The target is CSA51_00185, a UPF0260 family protein from Pseudomonadota. Its binding site lies mainly near the C-terminus, where acidic residues in a loop and a short helix precede a hydrophobic, aromatic tail.

Target sequence: MDNKHLQPTPSNDFPHRSRQFWQTTPLEQLSPAEWEALCDGCGKCCLHKAEDQDSGAVYYTDIACHLLDLHACRCSDYANRHVNVPDCISFSATDIGNMHWLPDTCAYRLRYLNEPLYDWHYLLAGNREAIHSAGESVRDFAELDHGQDWEEHILYFKP

Starting binder, an 85-residue minibinder: MSSEILEDPPFKFRIEHYKKMFAKKRKKIDKMSRSKLKFLLKQVKIMLEFLEENADEFAEEYDIEEAIKFFKEFIKELEEKIEKQ

A model of the two together, with the target as the first chain:
Amino acid sequence: MDNKHLQPTPSNDFPHRSRQFWQTTPLEQLSPAEWEALCDGCGKCCLHKAEDQDSGAVYYTDIACHLLDLHACRCSDYANRHVNVPDCISFSATDIGNMHWLPDTCAYRLRYLNEPLYDWHYLLAGNREAIHSAGESVRDFAELDHGQDWEEHILYFKP
Amino acid sequence: MSSEILEDPPFKFRIEHYKKMFAKKRKKIDKMSRSKLKFLLKQVKIMLEFLEENADEFAEEYDIEEAIKFFKEFIKELEEKIEKQ
């Protein structure tokens, strides 16, 4: 509930000035701005994934989409990501139950499972560097795609 | 981080694939940054833990002891390399 003592600021992202939407608002009720704000910025969705031809199992690689800014762990042109990369991953609240490949730490997965966000999430830590210091982003291990052989880059565990 | 990212491939197929991949990476560790070496070490430790947890179940189909030896030696090499950087 917004407090009457707070001066409203213009924001399409948080019409009620709820600072706890990540704990209390169901995923399907998040505004587009709240949906985007829930992301922890790990960059793991931008890692290429490989499918084992024999089993159908899906594995991450440590190769990131060439548009990923590795330092910031954000797409360098997010608004046009589907034009630039037609196969870029996009999902909604209804997709999450079937997306077993999502990182175990992914805010969308945690919220879907009604589990708390980690302390390093910027919404809790108050800064966007905490995730990188915690070792939970792709900043320090990923390589940008320049045509590497993906077989040499398959990860044994979800990053 | 969970070690349950592996989907349903045959155990021995996965081990041979990763052994080959890690052997190639092992040849390149002199060129790796400290951050990449630490990440690689984490990968190898998870792989070793997986092998040790499954050794008895699949020992008839694959020489697990040889694979375990490979990864243990690689871990030692990585730890020494990281310490020197």
């Amino acid at each position: 509930m917004d407090n009457k003592h707070l001066q409203p600021t213009p924001s399409n992202d948080f019409p009620h000035r709820s600072r706890q939407f990540w704990q209390t608002t169901p995923l399907e009720q998040l505004s587009p701005a709240e949906w985007e704000a829930l992301c922890d910025g790990c960059g793991k969705c931008c890692l290429h994934k490989a499918e084992d031809q024999d089993s159908g199992a899906v594995y991450y690689t440590d190769i990131a989409c060439h548009l990923l800014d590795l330092h910031a762990c954000r797409c360098s042109d997010y608004a046009n990501r589907h034009v630039n990369v037609p196969d870029c991953i996009s999902f909604s609240a209804t997709d999450i139950g079937n997306m077993h490949w999502l990182p175990d730490t992914c805010a969308y997965r945690l919220r879907y499972l009604n589990e708390p966000l980690y302390d390093w999430h910027y919404l809790l830590a108050g800064n966007r560097e905490a995730i990188h210091s915690a070792g939970e982003s792709v900043r320090d291990f990923a390589e940008l795609d320049h045509g590497q052989d993906w077989e040499e880059h398959i990860l044994y565990f979800k990053p | 981080m969970s070690s349950e990212i592996l989907e349903d491939p045959p155990f021995k197929f996965r081990i041979e694939h990763y052994k080959k991949m890690f052997a190639k990476k092992r040849k390149k560790i002199d060129k790796m940054s400290r951050s990449k070496l630490k990440f690689l070490l984490k990968q190898v430790k998870i792989m070793l833990e997986f092998l040790e947890e499954n050794a008895d179940e699949f020992a008839e189909e694959y020489d697990i002891e040889e694979a375990i030896k490979f990864f243990k030696e690689f871990i030692k090499e990585l730890e020494e390399k990281i310490e020197k950087q």

All structures and binding changes described here are computed, and none is measured in the laboratory. Residues belong to the binder unless identified as the target's.

In the starting model, helix 1 sets Y18 against target Y156 and gathers M21, K24, K25 and K28 around target E152. Helix 2 places S35 beside target D140, pairs K36 with target E143, and brings F39 to target F141 and L155 and I46 to target F157.

The first candidate, K28Q+K42F, is predicted to perform like the running best, here the starting design. Q28 gives up the salt bridge to target E152, while F42 on helix 2 reaches target F157, where lysine had no stable partner. The pose shifts, trading the hydrogen bond from K25 to the target backbone for one from H17. Gains and losses may cancel, and neither mutation is kept.

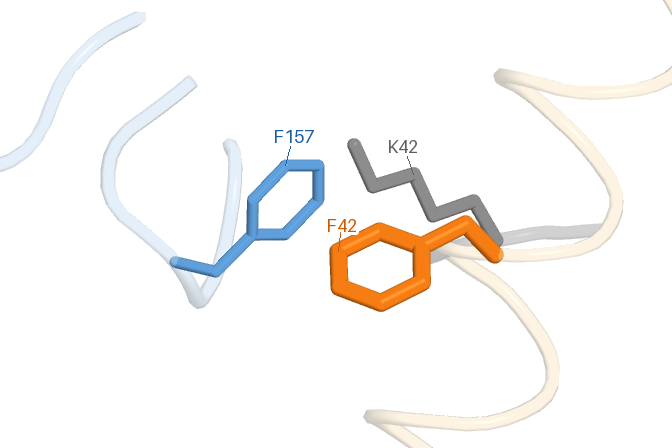
K42F is shown with target F157, with the old side chain in gray, the new one in orange and the target residue in blue. Here and below, any dashes link polar atoms that lie close in one sampled model; some don't hold up in repeat predictions, and the text doesn't count them.

For predicted binding to the target, I46Q is beneficial. Both side chains rest against target F157, but the binder moves and nearby Q43 gains a hydrogen bond to that residue's backbone. The benefit may come from this reseating of helix 2. I46Q is carried forward.

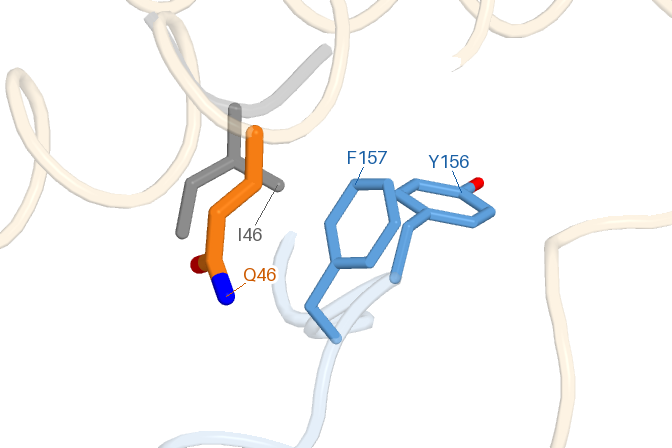
I46Q is shown with target Y156 and F157.

Here F39R is examined, and modelled binding is greatly diminished. F39 sits among target F141, L155 and P159, whereas the arginine variant cannot be placed reliably on the target. A charged group is probably a poor substitute for an aromatic ring in this nonpolar patch. F39 stays.

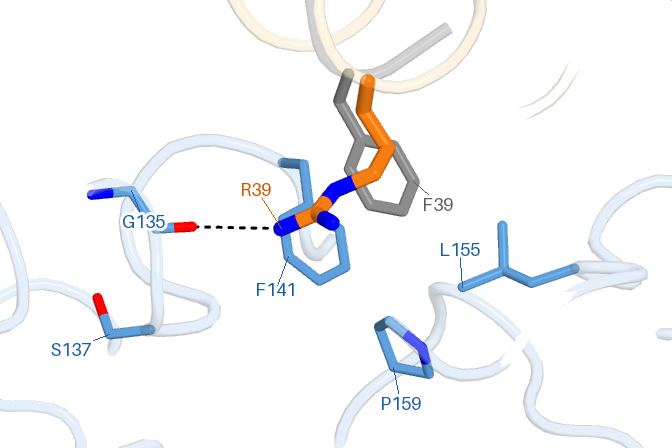
F39R is shown with target G135, S137, F141, L155 and P159.

With K28A, the binder is expected to perform like the running best. Alanine removes the helix 1 salt bridge to target E152 and the pose adjusts, suggesting that this ion pair contributes little. The running best is unchanged.

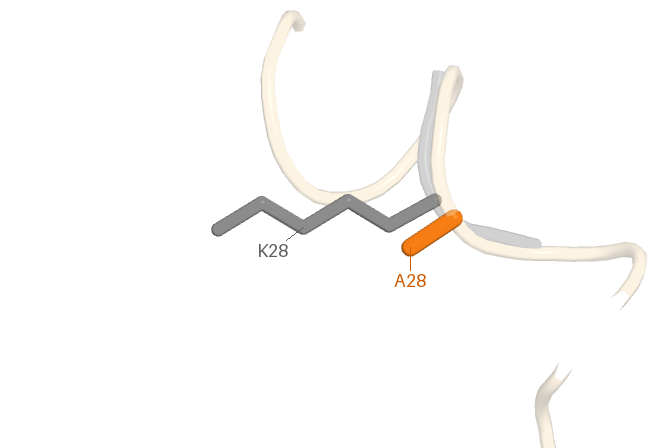
K28A is shown with the old binder laid onto the new pose and no target residue near enough to draw.

For binding to the target, Y18F+K25Q is predicted to be beneficial. F18 keeps the aromatic contact with target Y156 without the hydroxyl. Q25 hydrogen-bonds to the backbone of target E152, a residue that K25 only grazes in the preceding model. As the pose changes, I5 meets target V58, and K36 gains a salt bridge to target D62 and a hydrogen bond to the backbone of target F141. The two mutations' effects cannot be separated, and both are adopted.

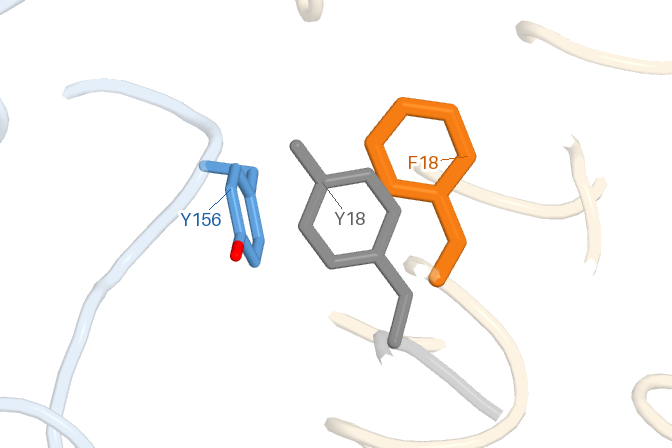
Y18F is shown with target Y156.

Here R14M is examined, and computed binding is diminished. This helix 1 position goes from having no persistent partner to touching target Y156, and S35 gains a hydrogen bond to target D140. However, the shifted binder loses the salt bridges from K28 to target E152 and from K36 to target D62, along with the contact between I5 and target V58. These losses may outweigh the gains, and the candidate is set aside.

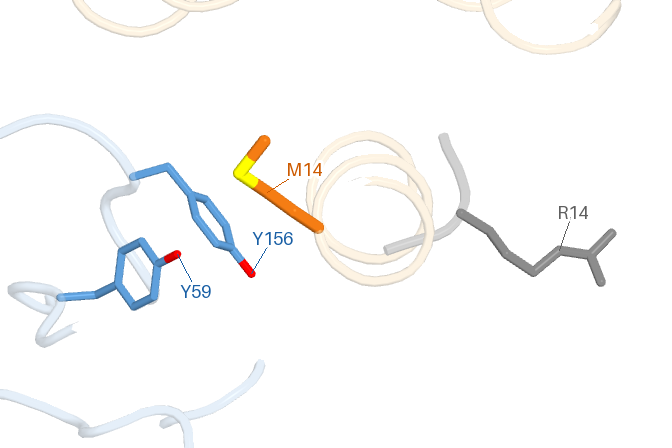
R14M is shown with target Y59 and Y156, with the old binder superposed on the new pose.

Candidate S3E+K24A+S35K is predicted to match the running best. K35 adds a salt bridge to the existing contact with target D140, and A24 settles against target E152, which lysine only brushed. In the N-terminal loop, position 3 loses a marginal contact with target W101, and I5 leaves target V58. The new charge pair brings no net gain in this combination, which is not kept.

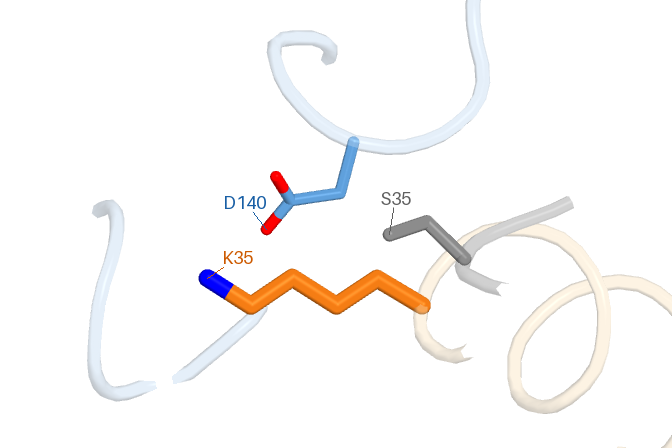
S35K is shown with target D140.

For modelled binding, M47V is detrimental. Methionine on helix 2 reaches target F157, while the shorter, branched valine lies against target Y156. The pose moves and I5 parts from target V58. Reduced reach may be costly in this arrangement of the interface, and the running best stands.

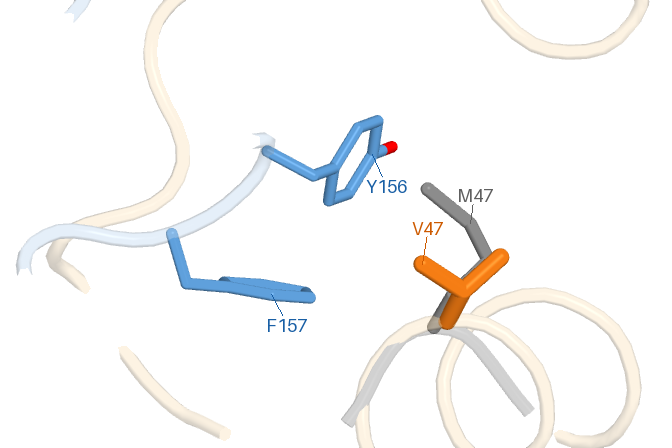
M47V is shown with target Y156 and F157.

Here I5E+M47A is examined, and predicted binding is diminished. I5 lies among target K49, V58, Y60 and W101, none of which glutamate holds, while A47 still touches target F157. In the altered pose, H17 and F18 gain contacts with the target's aromatic tail and K42 pairs with target E136, but Q43 leaves target L155. Lost hydrophobic surface at either mutated position could be responsible. The pair is not adopted.

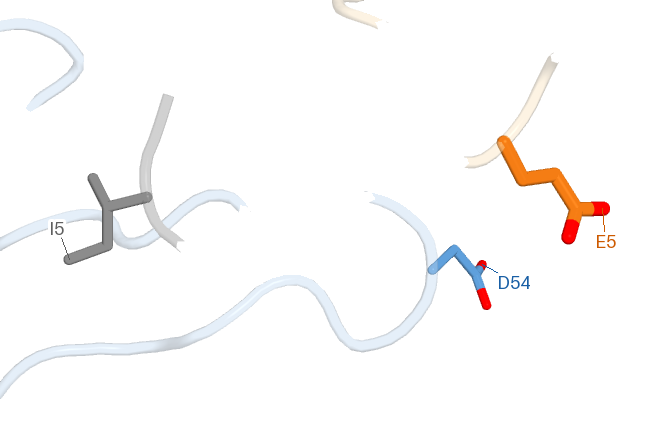
I5E is shown with target D54, with the old binder laid onto the new pose.

With I5E+S35K+F50D, the binder is predicted to outperform the running best. E5 again gives up the isoleucine's contacts, and K35 again forms a salt bridge with target D140. On helix 2, F50 lay against target F157, whereas D50 contacts target Y156 and hydrogen-bonds to it, a role that suits a carboxylate. The pose shifts so that M21 meets target H153, K42 meets target F157 and Q43 meets target Y156, while M47 leaves target F157. F50D is the only previously untested mutation, but its effect is not isolated. All three are carried forward.

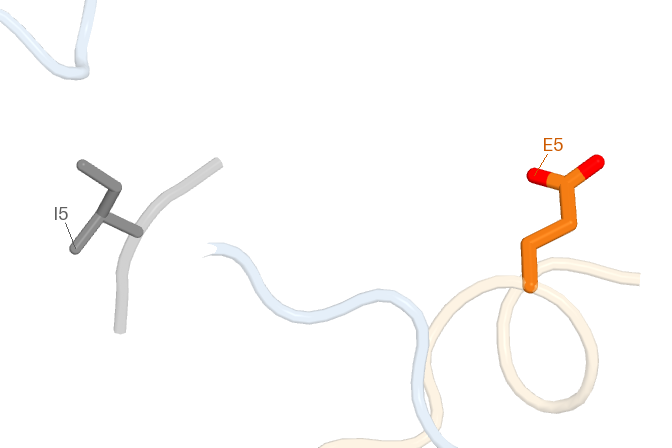
I5E is shown with the old binder superposed on the new pose and no target residue within drawing range.

For binding to the target, M21I+M47V is expected to be beneficial. I21 retains only target E152 from a methionine footprint that also covered target H153 and I154. Position 47 touches target Y156 both before and after. With the change in pose, F39 gains target P159, although Q43 loses its contact with target Y156 and its hydrogen bond to target F157, and D8 approaches the like-charged target D52. These contacts do not readily explain the improvement. Valine may be tolerated now that position 47 already faces target Y156, or M21I may offset its cost. Both enter the running best.

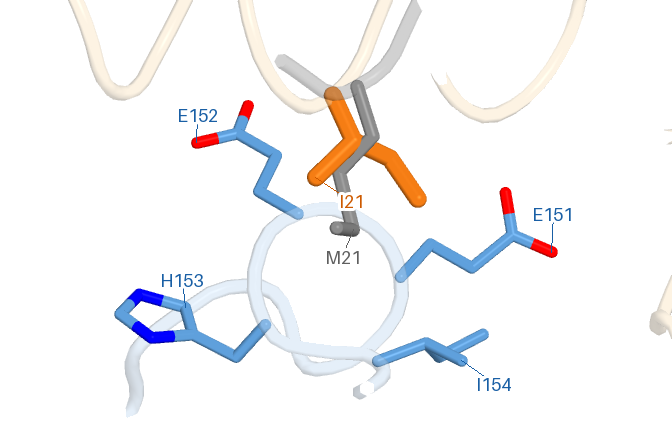
M21I is shown with target E151, E152, H153 and I154.

Here R14M+K24A is examined, and modelled binding is enhanced. R14 by now touches target Y156 and hydrogen-bonds to its backbone, and methionine keeps only the nonpolar contact. A24 stays against target E152 without the lysine's salt bridge, while K28 gains a hydrogen bond to target H153. R14M alone was unfavorable earlier, when it moved the binder. This time the pose holds, so the changed background or the pairing with K24A may account for the difference. Both mutations are retained.

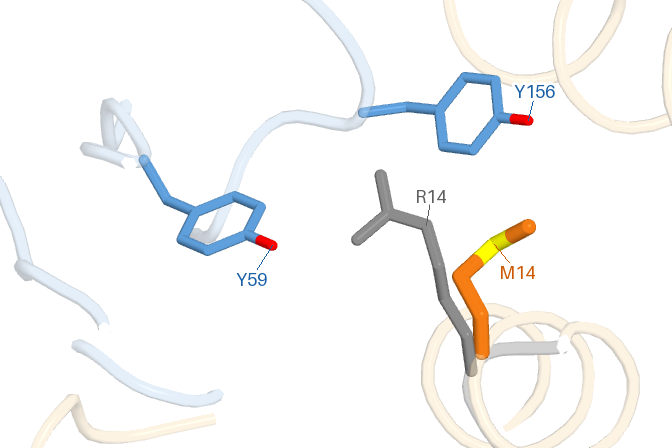
R14M is shown with target Y59 and Y156.

Candidate E7P+Q43E is predicted to underperform the running best. P7 gives a previously unengaged loop position a contact with target Y59. In the running best, Q43 touches target L155 and F157 and hydrogen-bonds to the backbones of target Y156 and F157. E43 engages only target L155 and Y156, keeping the hydrogen bond to the latter, and F39 loses target P159. Unlike an amide, a carboxylate cannot donate a hydrogen bond to a backbone carbonyl, which may explain the decline, although proline could also contribute. Neither is kept.

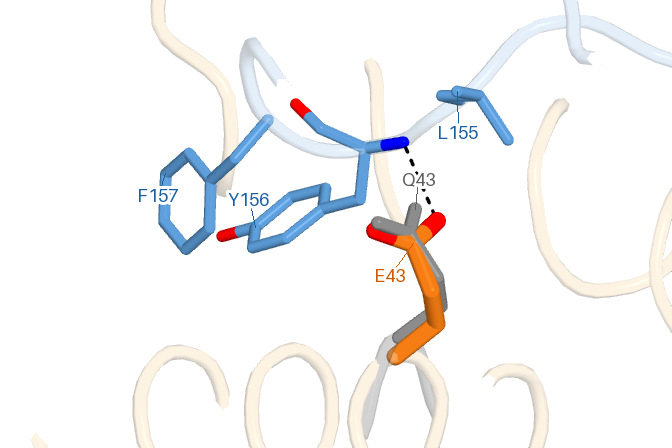
Q43E is shown with target L155, Y156 and F157.

For computed binding, Q25N+S33R+K36Q is strongly detrimental. K36 forms salt bridges with target D62 and E143 and hydrogen bonds with the backbone of target D140 and F141, whereas Q36 merely skims the last two. The shorter N25 loses the hydrogen bond to target E152, and A24 and K28 lose their contacts with target E152 and H153, respectively. Loop residue R33 turns a faint contact with target D140 into a backbone hydrogen bond and K42 reaches target F157, but these do not compensate. Loss of the K36 network is a likely cause, though it is not tested alone. The candidate is discarded.

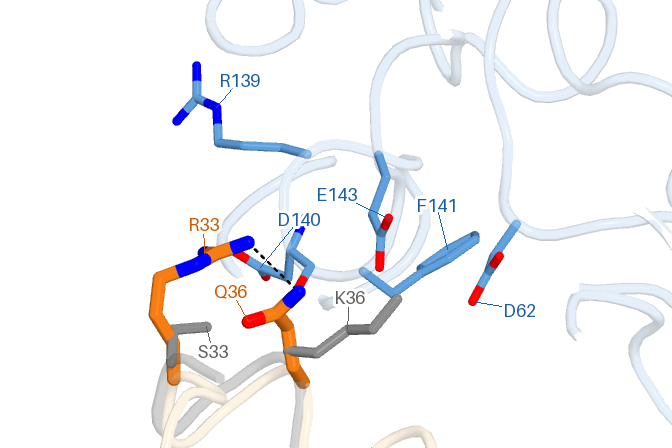
K36Q and S33R are shown with target D62, R139, D140, F141 and E143.

Here M1Q+S3E is examined, and predicted binding is essentially unaffected. Neither N-terminal position holds a lasting contact with the target before or after, consistent with the neutral result. The running best is unchanged.

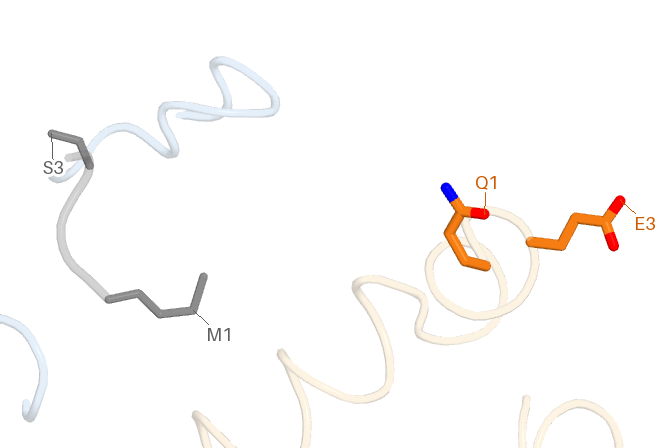
M1Q and S3E are shown with the old binder laid onto the new pose and no target residue near enough to draw.

The best design overall carries I5E+R14M+Y18F+M21I+K24A+K25Q+S35K+I46Q+M47V+F50D. It is predicted to bind far better than the starting design, and its interface is modelled with confidence.

Final sequence: MSSEELEDPPFKFMIEHFKKIFAAQRKKIDKMSRKKLKFLLKQVKQVLEDLEENADEFAEEYDIEEAIKFFKEFIKELEEKIEKQ

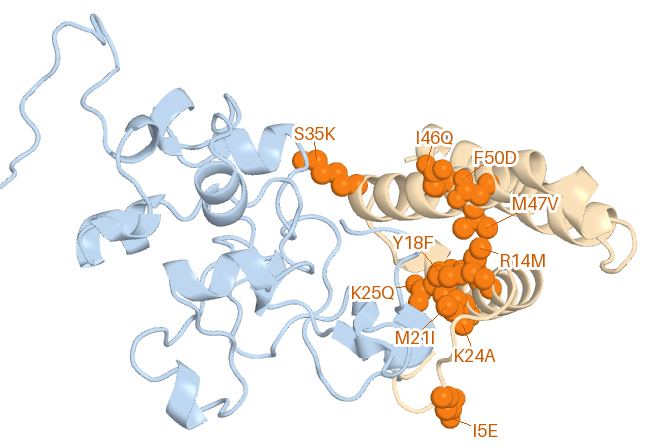
The final complex is shown with the target in pale blue, the binder in pale orange and side chains that differ from the start as orange spheres.

The predictions favor a binder that covers the target's hydrophobic tail with two helices while hydrogen-bonding to its backbone. On helix 2, the clearest preference is for aromatic F39 over arginine against target F141, L155 and P159. Lysine suits position 36, between target D62 and E143, and K35 complements target D140, although its own benefit is not established. Glutamine is favored at 46 beside target F157 and, less certainly, at 43 along the target backbone. V47 and D50 complete this face at target Y156.

On helix 1, the favored design places nonpolar M14 and F18 at target Y156, with F18 also covering target I154 and L155. I21 and A24 lie against target E152, and Q25 is long enough to reach its backbone. Salt bridges to target E152 and contacts from the N-terminal loop appear dispensable. The predictions argue against arginine at 39 and, on the evidence of combined mutations, against neutralizing K36, shortening Q25 or making position 43 acidic. M14 and V47 are each unfavorable alone in an earlier background, so the predictions support them only in the company of the other mutations.